Mutating an antibody against ribonuclease P protein component 2

The starting design is an antibody Fv directed at ribonuclease P protein component 2 from Euryarchaeota, a subunit of the enzyme that trims transfer RNA precursors. Every structure and effect described here is computed, and none has been confirmed by experiment.

Target: MKNLPSSLRERKRYVAFEVLSAEKISRSELINEILASASSLLGDVGANLCNLWVLNFDGKRGVLRCAHDRVSMVRAALATINRVQGVRVGIHVLGTSGTVKKITETFMIQVDHTP

Starting design: VH: EVQLVQSGPEVKKPGASIKVSCRASGYDISLYSTTWVRQAPGQGLEWMGWILIAFRLKNSAQKFQGRVTMTTDTSTSTAYMEVRSLRSDDTAVYYCARGHLLDDDDDYRDYWGQGTLVTVSS VL: DIVMTQSPLSLPVTLGQPASISCRSSRGLQYIQQPRPLNWFQQRPGQSPRRLIHNVSDRDSGVPDRFSGSGSRTDFTLKISRVEAEDVGVYYCMQDFEEPPTFGQGTKVEIK

The predicted pose of the binder on its target:
Amino acid sequence: MKNLPSSLRERKRYVAFEVLSAEKISRSELINEILASASSLLGDVGANLCNLWVLNFDGKRGVLRCAHDRVSMVRAALATINRVQGVRVGIHVLGTSGTVKKITETFMIQVDHTP
Amino acid sequence: EVQLVQSGPEVKKPGASIKVSCRASGYDISLYSTTWVRQAPGQGLEWMGWILIAFRLKNSAQKFQGRVTMTTDTSTSTAYMEVRSLRSDDTAVYYCARGHLLDDDDDYRDYWGQGTLVTVSS
Amino acid sequence: DIVMTQSPLSLPVTLGQPASISCRSSRGLQYIQQPRPLNWFQQRPGQSPRRLIHNVSDRDSGVPDRFSGSGSRTDFTLKISRVEAEDVGVYYCMQDFEEPPTFGQGTKVEIK
Repeated sequence: MKNLPSSLRERKRYVAFEVLSAEKISRSELINEILASASSLLGDVGANLCNLWVLNFDGKRGVLRCAHDRVSMVRAALATINRVQGVRVGIHVLGTSGTVKKITETFMIQVDHTP
Repeated sequence: EVQLVQSGPEVKKPGASIKVSCRASGYDISLYSTTWVRQAPGQGLEWMGWILIAFRLKNSAQKFQGRVTMTTDTSTSTAYMEVRSLRSDDTAVYYCARGHLLDDDDDYRDYWGQGTLVTVSS
Repeated sequence: DIVMTQSPLSLPVTLGQPASISCRSSRGLQYIQQPRPLNWFQQRPGQSPRRLIHNVSDRDSGVPDRFSGSGSRTDFTLKISRVEAEDVGVYYCMQDFEEPPTFGQGTKVEIK
């Protein structure tokens, strides 16, 4: 029997996402749009409390890190984005996790089934 | 302790390919991006690309797209970088490095392999 | 690609004296409400690179406080307040604002 493991990253959560668009999206423009959306929804103070960092982004898929108690707000900010620098986009959250390992286990299964 | 150990130096002819290995210990290689950087003799650092196997993500500089392949074997905790169609200007020391998807909150620290000299000469 | 230009390329210094290295980017490195992704690396002779500074001014773990970074937008500076013998090597700035990340040409620091 195992209790839920104590969070190895109790202050952070990881959000894997993909950008649905016809073109690859610049990392810097995506980050600016995410931050602008968070500010629009939450105000500047609320957006700063998300402590949001895009860790990796290949132009279509990426991983960001945020404060553990701000995941719902970050998901909402991502959901409202429909353009990045004039390019029509949609952002789909693939999953969230308290550790990169947990999110990996979820996404490896999904990626293998999505040709 | 975190350690990255790379394969030994190699000499190749133009047109050949090279696969450099980078064996990681002290951490789970699938949880961190592995970055590849090269350095031509007497020159500066040049970023090549990264791979984050956990999310099947990778990217490389435009100049290498089409002839560089980065992979990770999690069962042996080893990252690989292959350069195909080698030219003399690919002569360089090739480094692997661990990015900072953190196990340690608020600490920032990079780790690098010792480098692999690849010499391309006829 | 963002071009990073360092100055000087060679910097002979006297032990115990300060040293200063400049780095200029070809475009502004600015996110809304986030630190600028400008990093500094040290490569001692015969060794692999090591990051000293991230996000313009934040020292990496284990980096001595004689190293400090500053700057804004396109102009950045690495300072060593009192150079020690172990500080000999080549120093690189690097932007991670846009892909591909790019390094400056390097500044070789030597004891004269």

The prefixes H: and L: mark the antibody's heavy and light chains, and unprefixed residues are the target's. Numbering is sequential along each chain rather than by an antibody convention.

The heavy chain rests on the target's sheet and an adjoining helix. In CDR-H2, H:Phe55 nestles among Ala16, Val63, Val100, Ile103 and Phe107, H:Trp50 and H:Leu52 cover Asn56, and H:Leu57 lies against Arg61 and Gly62. The light chain's CDR-L1 runs along the helix bearing Ile31, Asn32 and Leu35 and reaches Trp53, while CDR-L3 meets Ser26, Arg27 and Ser28. Each round is compared with the parent, the best design up to that point.

What happens when H:Asp106 to Gln is combined with L:Glu98 to His? Predicted affinity decreases. H:Asp106, in CDR-H3, had no consistent partner, whereas L:Glu98, in CDR-L3, hydrogen-bonded to Ser26 and Ser28. Losing those bonds is a plausible cause, but the variant cannot be placed reliably on the target, and the pair does not tell us which mutation matters.

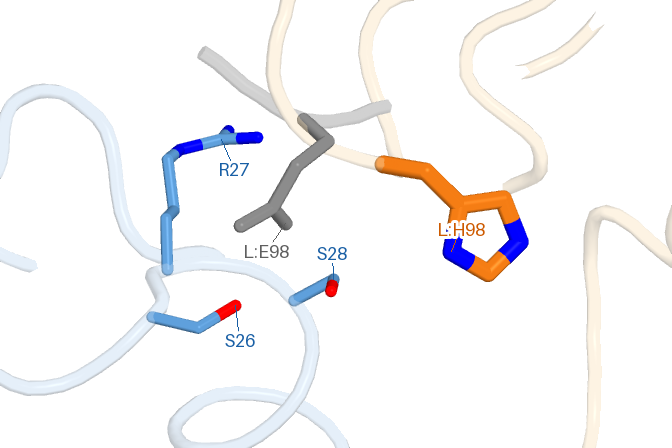
L:Glu98 to His beside Ser26, Arg27 and Ser28, with the old side chain gray, the new one orange and target residues blue. Each close-up shows one of several predicted models, with close polar atoms joined by dashes; the discussion ignores those that don't recur across predictions.

How does H:Leu57 to Tyr fare together with L:Ile32 to Ser? The pair is expected to reduce affinity sharply. The leucine lay against Arg61 and Gly62, and the isoleucine bonded to Asn32 through its backbone, which serine could in principle also do. With no trustworthy model of the complex, the new contacts are unknown.

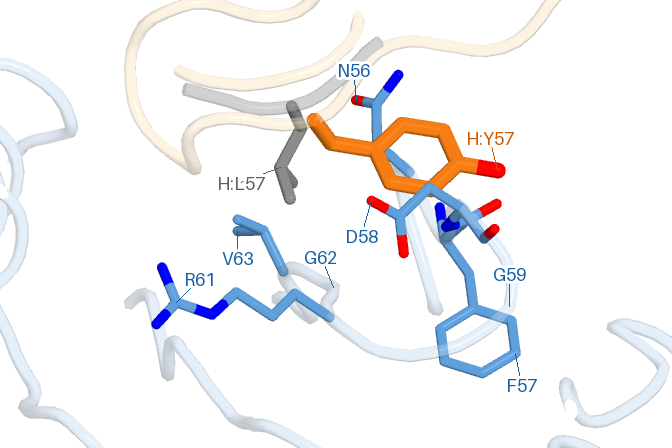
H:Leu57 to Tyr near Asp58, Arg61 and Gly62, with the variant overlaid on the earlier pose.

And H:Leu57 to Tyr by itself? It is predicted to impair binding severely, and again no dependable pose emerges. The tyrosine is therefore enough to do the damage. The spot against Arg61 and Gly62 may accommodate a leucine but not a longer, rigid ring.

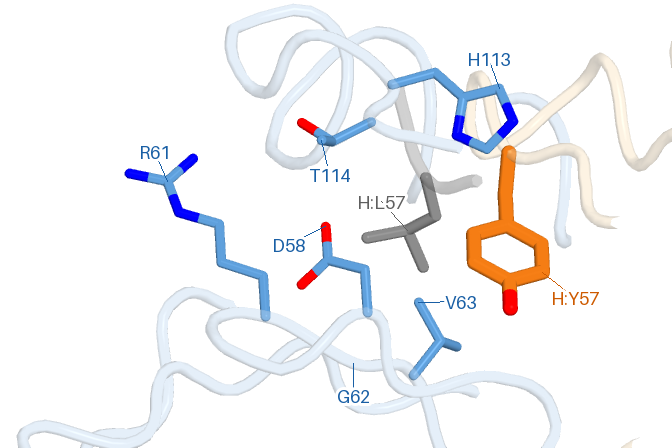
H:Leu57 to Tyr near Asp58, Arg61, Gly62 and Val63.

What does shortening an acid do, as in L:Glu98 to Asp? Predicted affinity increases, and this design becomes the parent. Glutamate bonded to Ser26 and to both the side chain and backbone of Ser28. Aspartate keeps the Ser28 bonds, sits snugly against that residue, and bonds to the backbone of Arg27 in place of Ser26. The first turn of a helix exposes backbone NH groups, and a short carboxylate probably caps them more neatly than a long, flexible one.

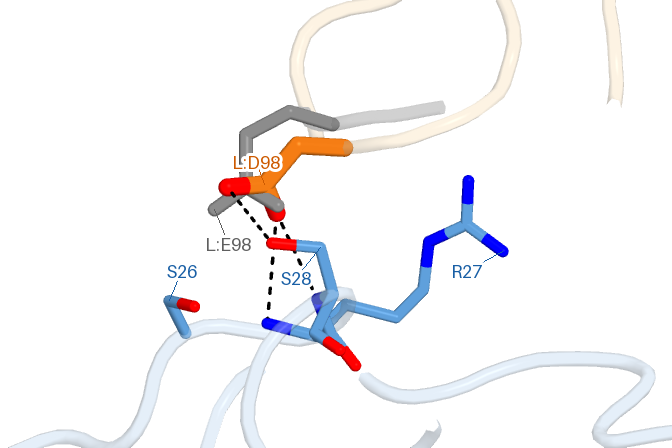
L:Glu98 to Asp beside Ser26, Arg27 and Ser28.

What about a positive charge in CDR-H2, from H:Asn59 to Lys? The mutation is computed to be unfavorable. Asparagine only grazed Phe57 and Asp58, while lysine leans on Asp58 without forming a salt bridge to it. Elsewhere, H:Arg56 pairs with Asp112 and H:Asp106 with Arg9, so the contacts do not account for the decline.

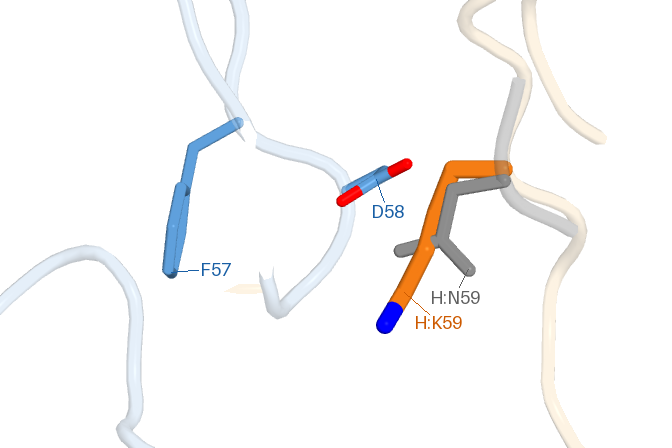
H:Asn59 to Lys beside Phe57 and Asp58.

How does CDR-H1 respond to H:Ser33 to Gly? This is predicted to destabilize the complex. Serine brushed Asn56, and glycine makes no lasting contact. That is a small loss, so the extra backbone freedom of glycine may also count against it.

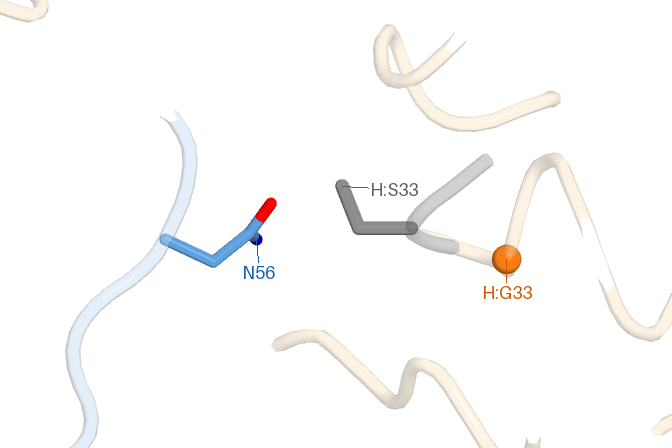
H:Ser33 to Gly near Asn56.

What comes of L:Pro37 to Tyr in CDR-L1? It is expected to enhance affinity, and it joins L:Asp98 in the parent. Proline had no regular contact with the target. Tyrosine rests against Ile31 and Trp53 and hydrogen-bonds to the backbone of Val54, a fitting use for a nonpolar ring with a polar tip. L:Asn55 also reaches Trp53 and L:Phe97 reaches Ile31. These gains apparently outweigh the contacts lost, including L:Tyr31 with Ile31 and H:Leu57 with Gly62.

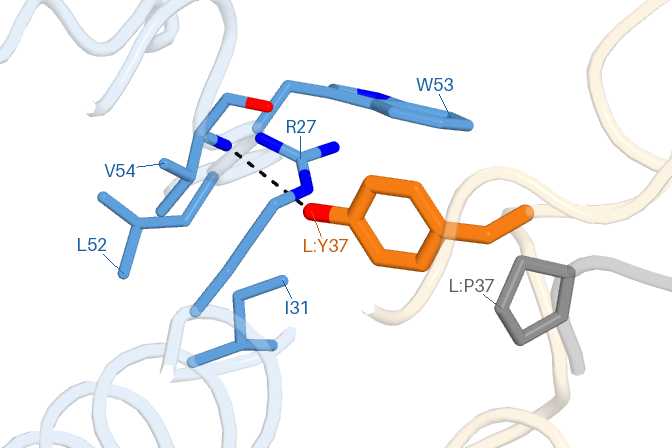
L:Pro37 to Tyr among Ile31, Trp53 and Val54.

What about the loop's other proline, with L:Pro35 to Arg? Predicted affinity falls. In this parent the proline has no stable partner, whereas arginine lies on Trp53 and bonds to the backbone of Leu52. The added contacts do not explain the result. One possibility is that the loop pays for losing proline's rigidity.

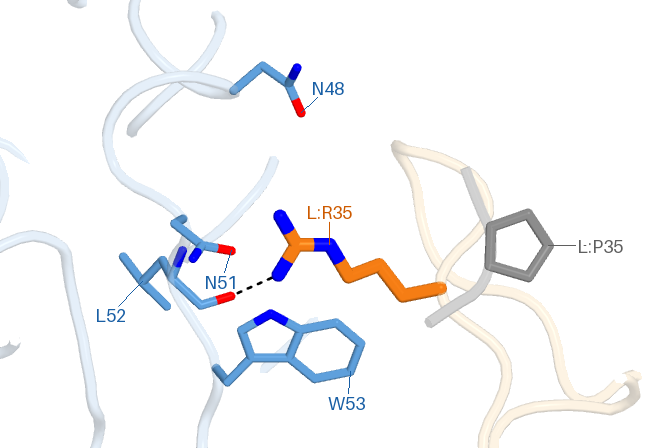
L:Pro35 to Arg beside Leu52 and Trp53.

What does a ring do in CDR-L3, with L:Asp98 to His? The change is computed to be strongly unfavorable. In this parent, aspartate bonds to Ser26 and Ser28, including the latter's backbone, while histidine only skims Ser28. L:Arg27 loses its bond to Ser28 too. The bulky, largely neutral imidazole seems unable to cap the helix as either acid does, which also fits the first round.

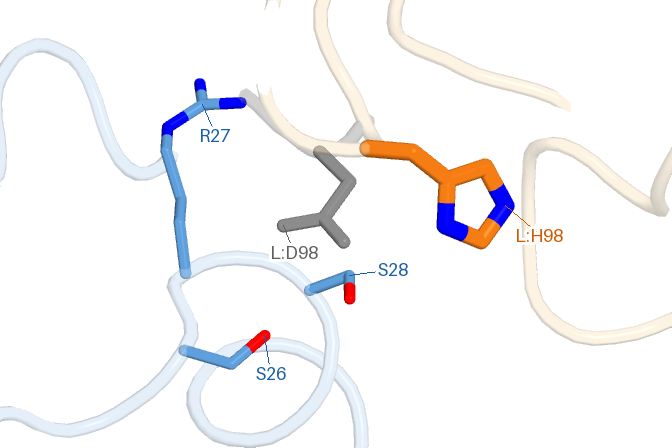
L:Asp98 to His beside Ser26, Arg27 and Ser28.

How does L:Arg36 to Val play out in CDR-L1? It is predicted to impair binding. Arginine stretched across to lie on Trp53 and to bond with Asn51 and the backbone of Leu52. Valine holds none of these contacts, presumably being too short and having no polar tip. The pose shifts, and L:Tyr37 comes off Ile31.

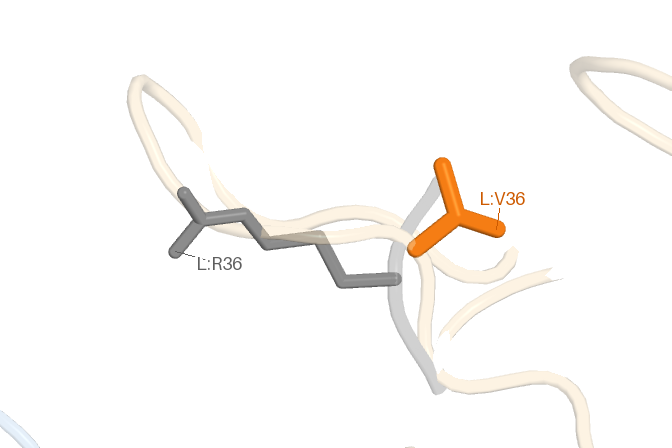
L:Arg36 to Val, with the old binder overlaid on the new pose and no target residue close enough to draw.

What is the effect of removing a hydroxyl in CDR-H3, through H:Tyr108 to Phe? Predicted affinity is essentially unchanged, and the parent stays. The hydrogen bond to Lys12 disappears, leaving the ring in light contact with Arg65, while H:Arg56 picks up Met108. The bond may be worth little if water can satisfy the lysine equally well.

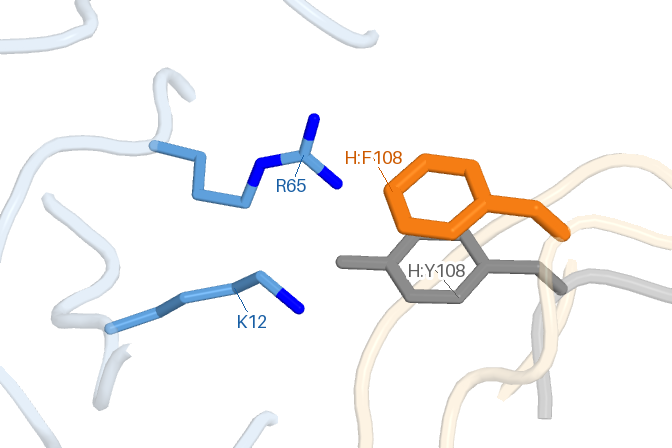
H:Tyr108 to Phe near Lys12 and Arg65.

Where does L:Arg36 to Ile leave us? It is expected to reduce affinity. Like valine, isoleucine keeps none of arginine's contacts with Asn51, Leu52 and Trp53. Both L:Tyr37 and L:Phe97 also let go of Ile31. The two substitutions suggest that this position needs reach and hydrogen-bond donors, which branched hydrocarbons lack.

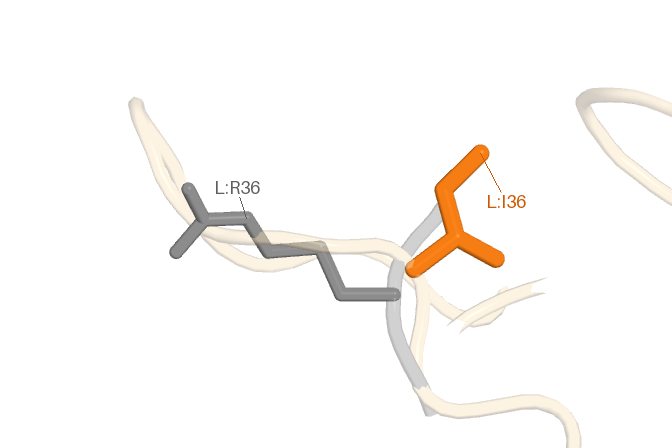
L:Arg36 to Ile, with the old binder overlaid on the new pose and no target residue within drawing range.

What follows from L:Tyr37 to Arg along with L:Ser61 to Ala? Together they are predicted to destabilize the complex. Arginine still touches Trp53, but it gives up Ile31 and the Val54 bond, and brings its positive charge close to Arg27. Position L:61, in CDR-L2, has no persistent contact in either form. The arginine is thus the likelier cause, though it is not tested alone.

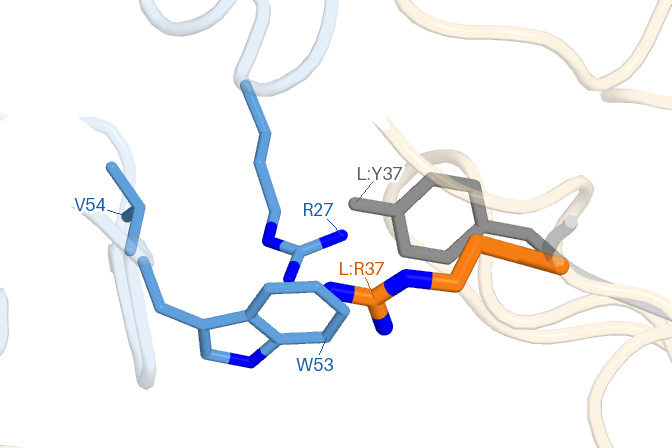
L:Tyr37 to Arg near Arg27, Trp53 and Val54, with the old binder overlaid on the new pose.

How does an aromatic residue do in CDR-H3, with H:Asp104 to Tyr? Predicted affinity stays about level, so the mutation is not kept. Aspartate made glancing contact with Lys12 and Tyr14, and tyrosine settles on Thr99 instead, while H:Trp50 loses Asp58. This looks like an even exchange.

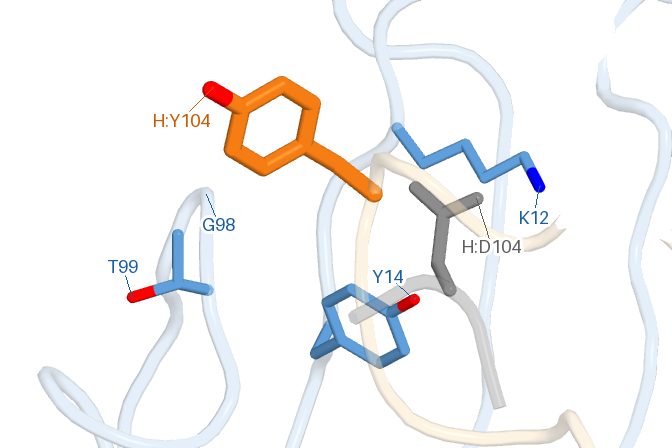
H:Asp104 to Tyr near Lys12, Tyr14 and Thr99.

What does H:Leu57 to Tyr do in the present parent, which carries L:Tyr37 and L:Asp98? Predicted affinity drops steeply. This time there is a pose to inspect, and it has shifted: tyrosine lies on Asp58 where leucine lay on Arg61, and H:Trp50 loses Phe57 and Asp58. Despite new contacts elsewhere, the ring appears to unseat CDR-H2, consistent with the earlier tyrosine variants.

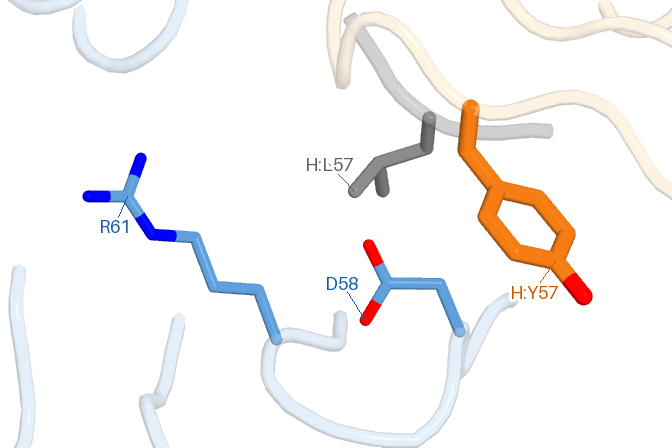
H:Leu57 to Tyr near Asp58 and Arg61.

And if CDR-H3 trades a charge for a nonpolar chain, as in H:Asp105 to Met? The effect is computed to be neutral, and the parent is retained. Aspartate had no fixed partner, and methionine merely brushes Lys12 and Arg65. The position seems too peripheral for either to matter much.

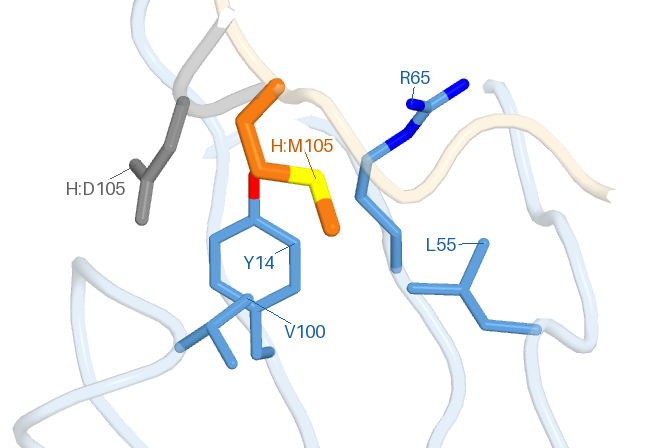
H:Asp105 to Met near Tyr14 and Arg65, with the old binder overlaid on the new pose.

What happens when L:Tyr31 to Asp accompanies L:Pro35 to Arg? The combination is predicted to improve binding and becomes the parent. Tyrosine lay on Asn32, and the smaller aspartate touches Leu35. Arginine, replacing a proline with no steady partner, lies against Leu35 and Trp53 and bonds to the backbone of Leu52. The pose shifts, and L:Ile32 now rests on Asn32 and bonds to it through its own backbone. The same arginine alone was computed to be unfavorable, so removing the tyrosine may let the loop settle differently. Since the aspartate is never tested alone, its own share is unknown.

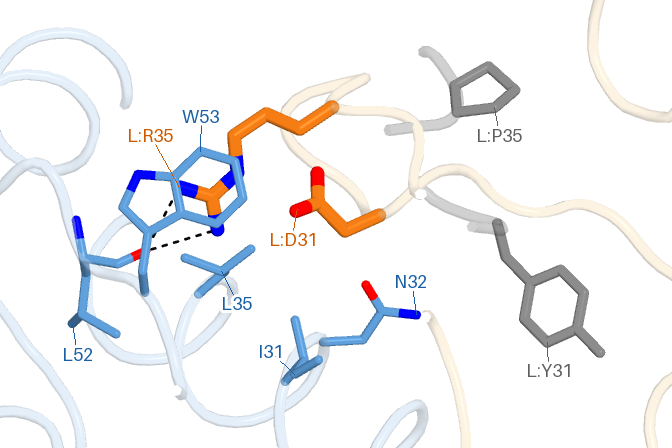
L:Tyr31 to Asp and L:Pro35 to Arg near Asn32, Leu35, Leu52 and Trp53, with the old binder overlaid on the new pose.

This design is the best overall, with a confidently modelled interface and a much higher predicted affinity than the start. It carries L:Tyr31 to Asp, L:Pro35 to Arg, L:Pro37 to Tyr and L:Glu98 to Asp, with the heavy chain unchanged.

Final design: VH: EVQLVQSGPEVKKPGASIKVSCRASGYDISLYSTTWVRQAPGQGLEWMGWILIAFRLKNSAQKFQGRVTMTTDTSTSTAYMEVRSLRSDDTAVYYCARGHLLDDDDDYRDYWGQGTLVTVSS VL: DIVMTQSPLSLPVTLGQPASISCRSSRGLQDIQQRRYLNWFQQRPGQSPRRLIHNVSDRDSGVPDRFSGSGSRTDFTLKISRVEAEDVGVYYCMQDFDEPPTFGQGTKVEIK

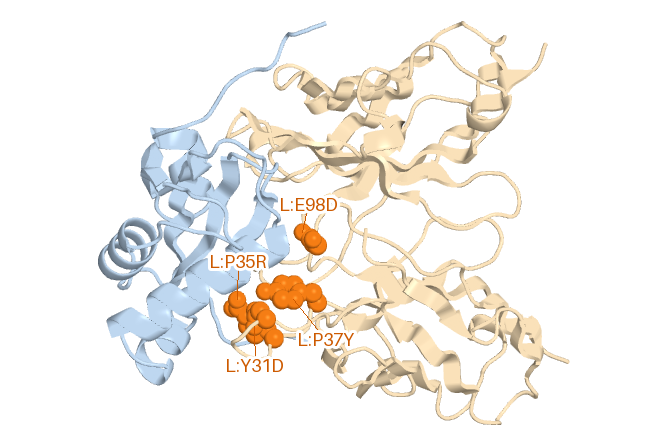
The final complex, with the target pale blue, the binder pale orange and the side chains that differ from the start as orange spheres.

So what does this target want from a binder? The predictions favor a short acid at L:98 to cap the helix at Ser26 to Ser28, and tyrosine at L:37 to cover Ile31 and Trp53. They favor a long hydrogen-bond donor aimed at Leu52 and Trp53. L:Arg36 plays that part in the intermediate parent, and L:Arg35 does so in the final design, where it is favored only alongside L:Asp31.

On the heavy chain, the predictions favor keeping leucine at H:57 against Arg61 and Gly62, along with H:Ser33 and H:Asn59. H:Trp50 and H:Phe55 supply aromatic packing in the final model, though neither was varied. The substitutions at H:104, H:105 and H:108 made little predicted difference, although H:Asp104 does pair with Lys12 and Arg65 in the final pose. The predictions argue most strongly against tyrosine at H:57 and histidine at L:98. They also disfavor branched nonpolar residues at L:36 and, less certainly, a positive charge at L:37 facing Arg27.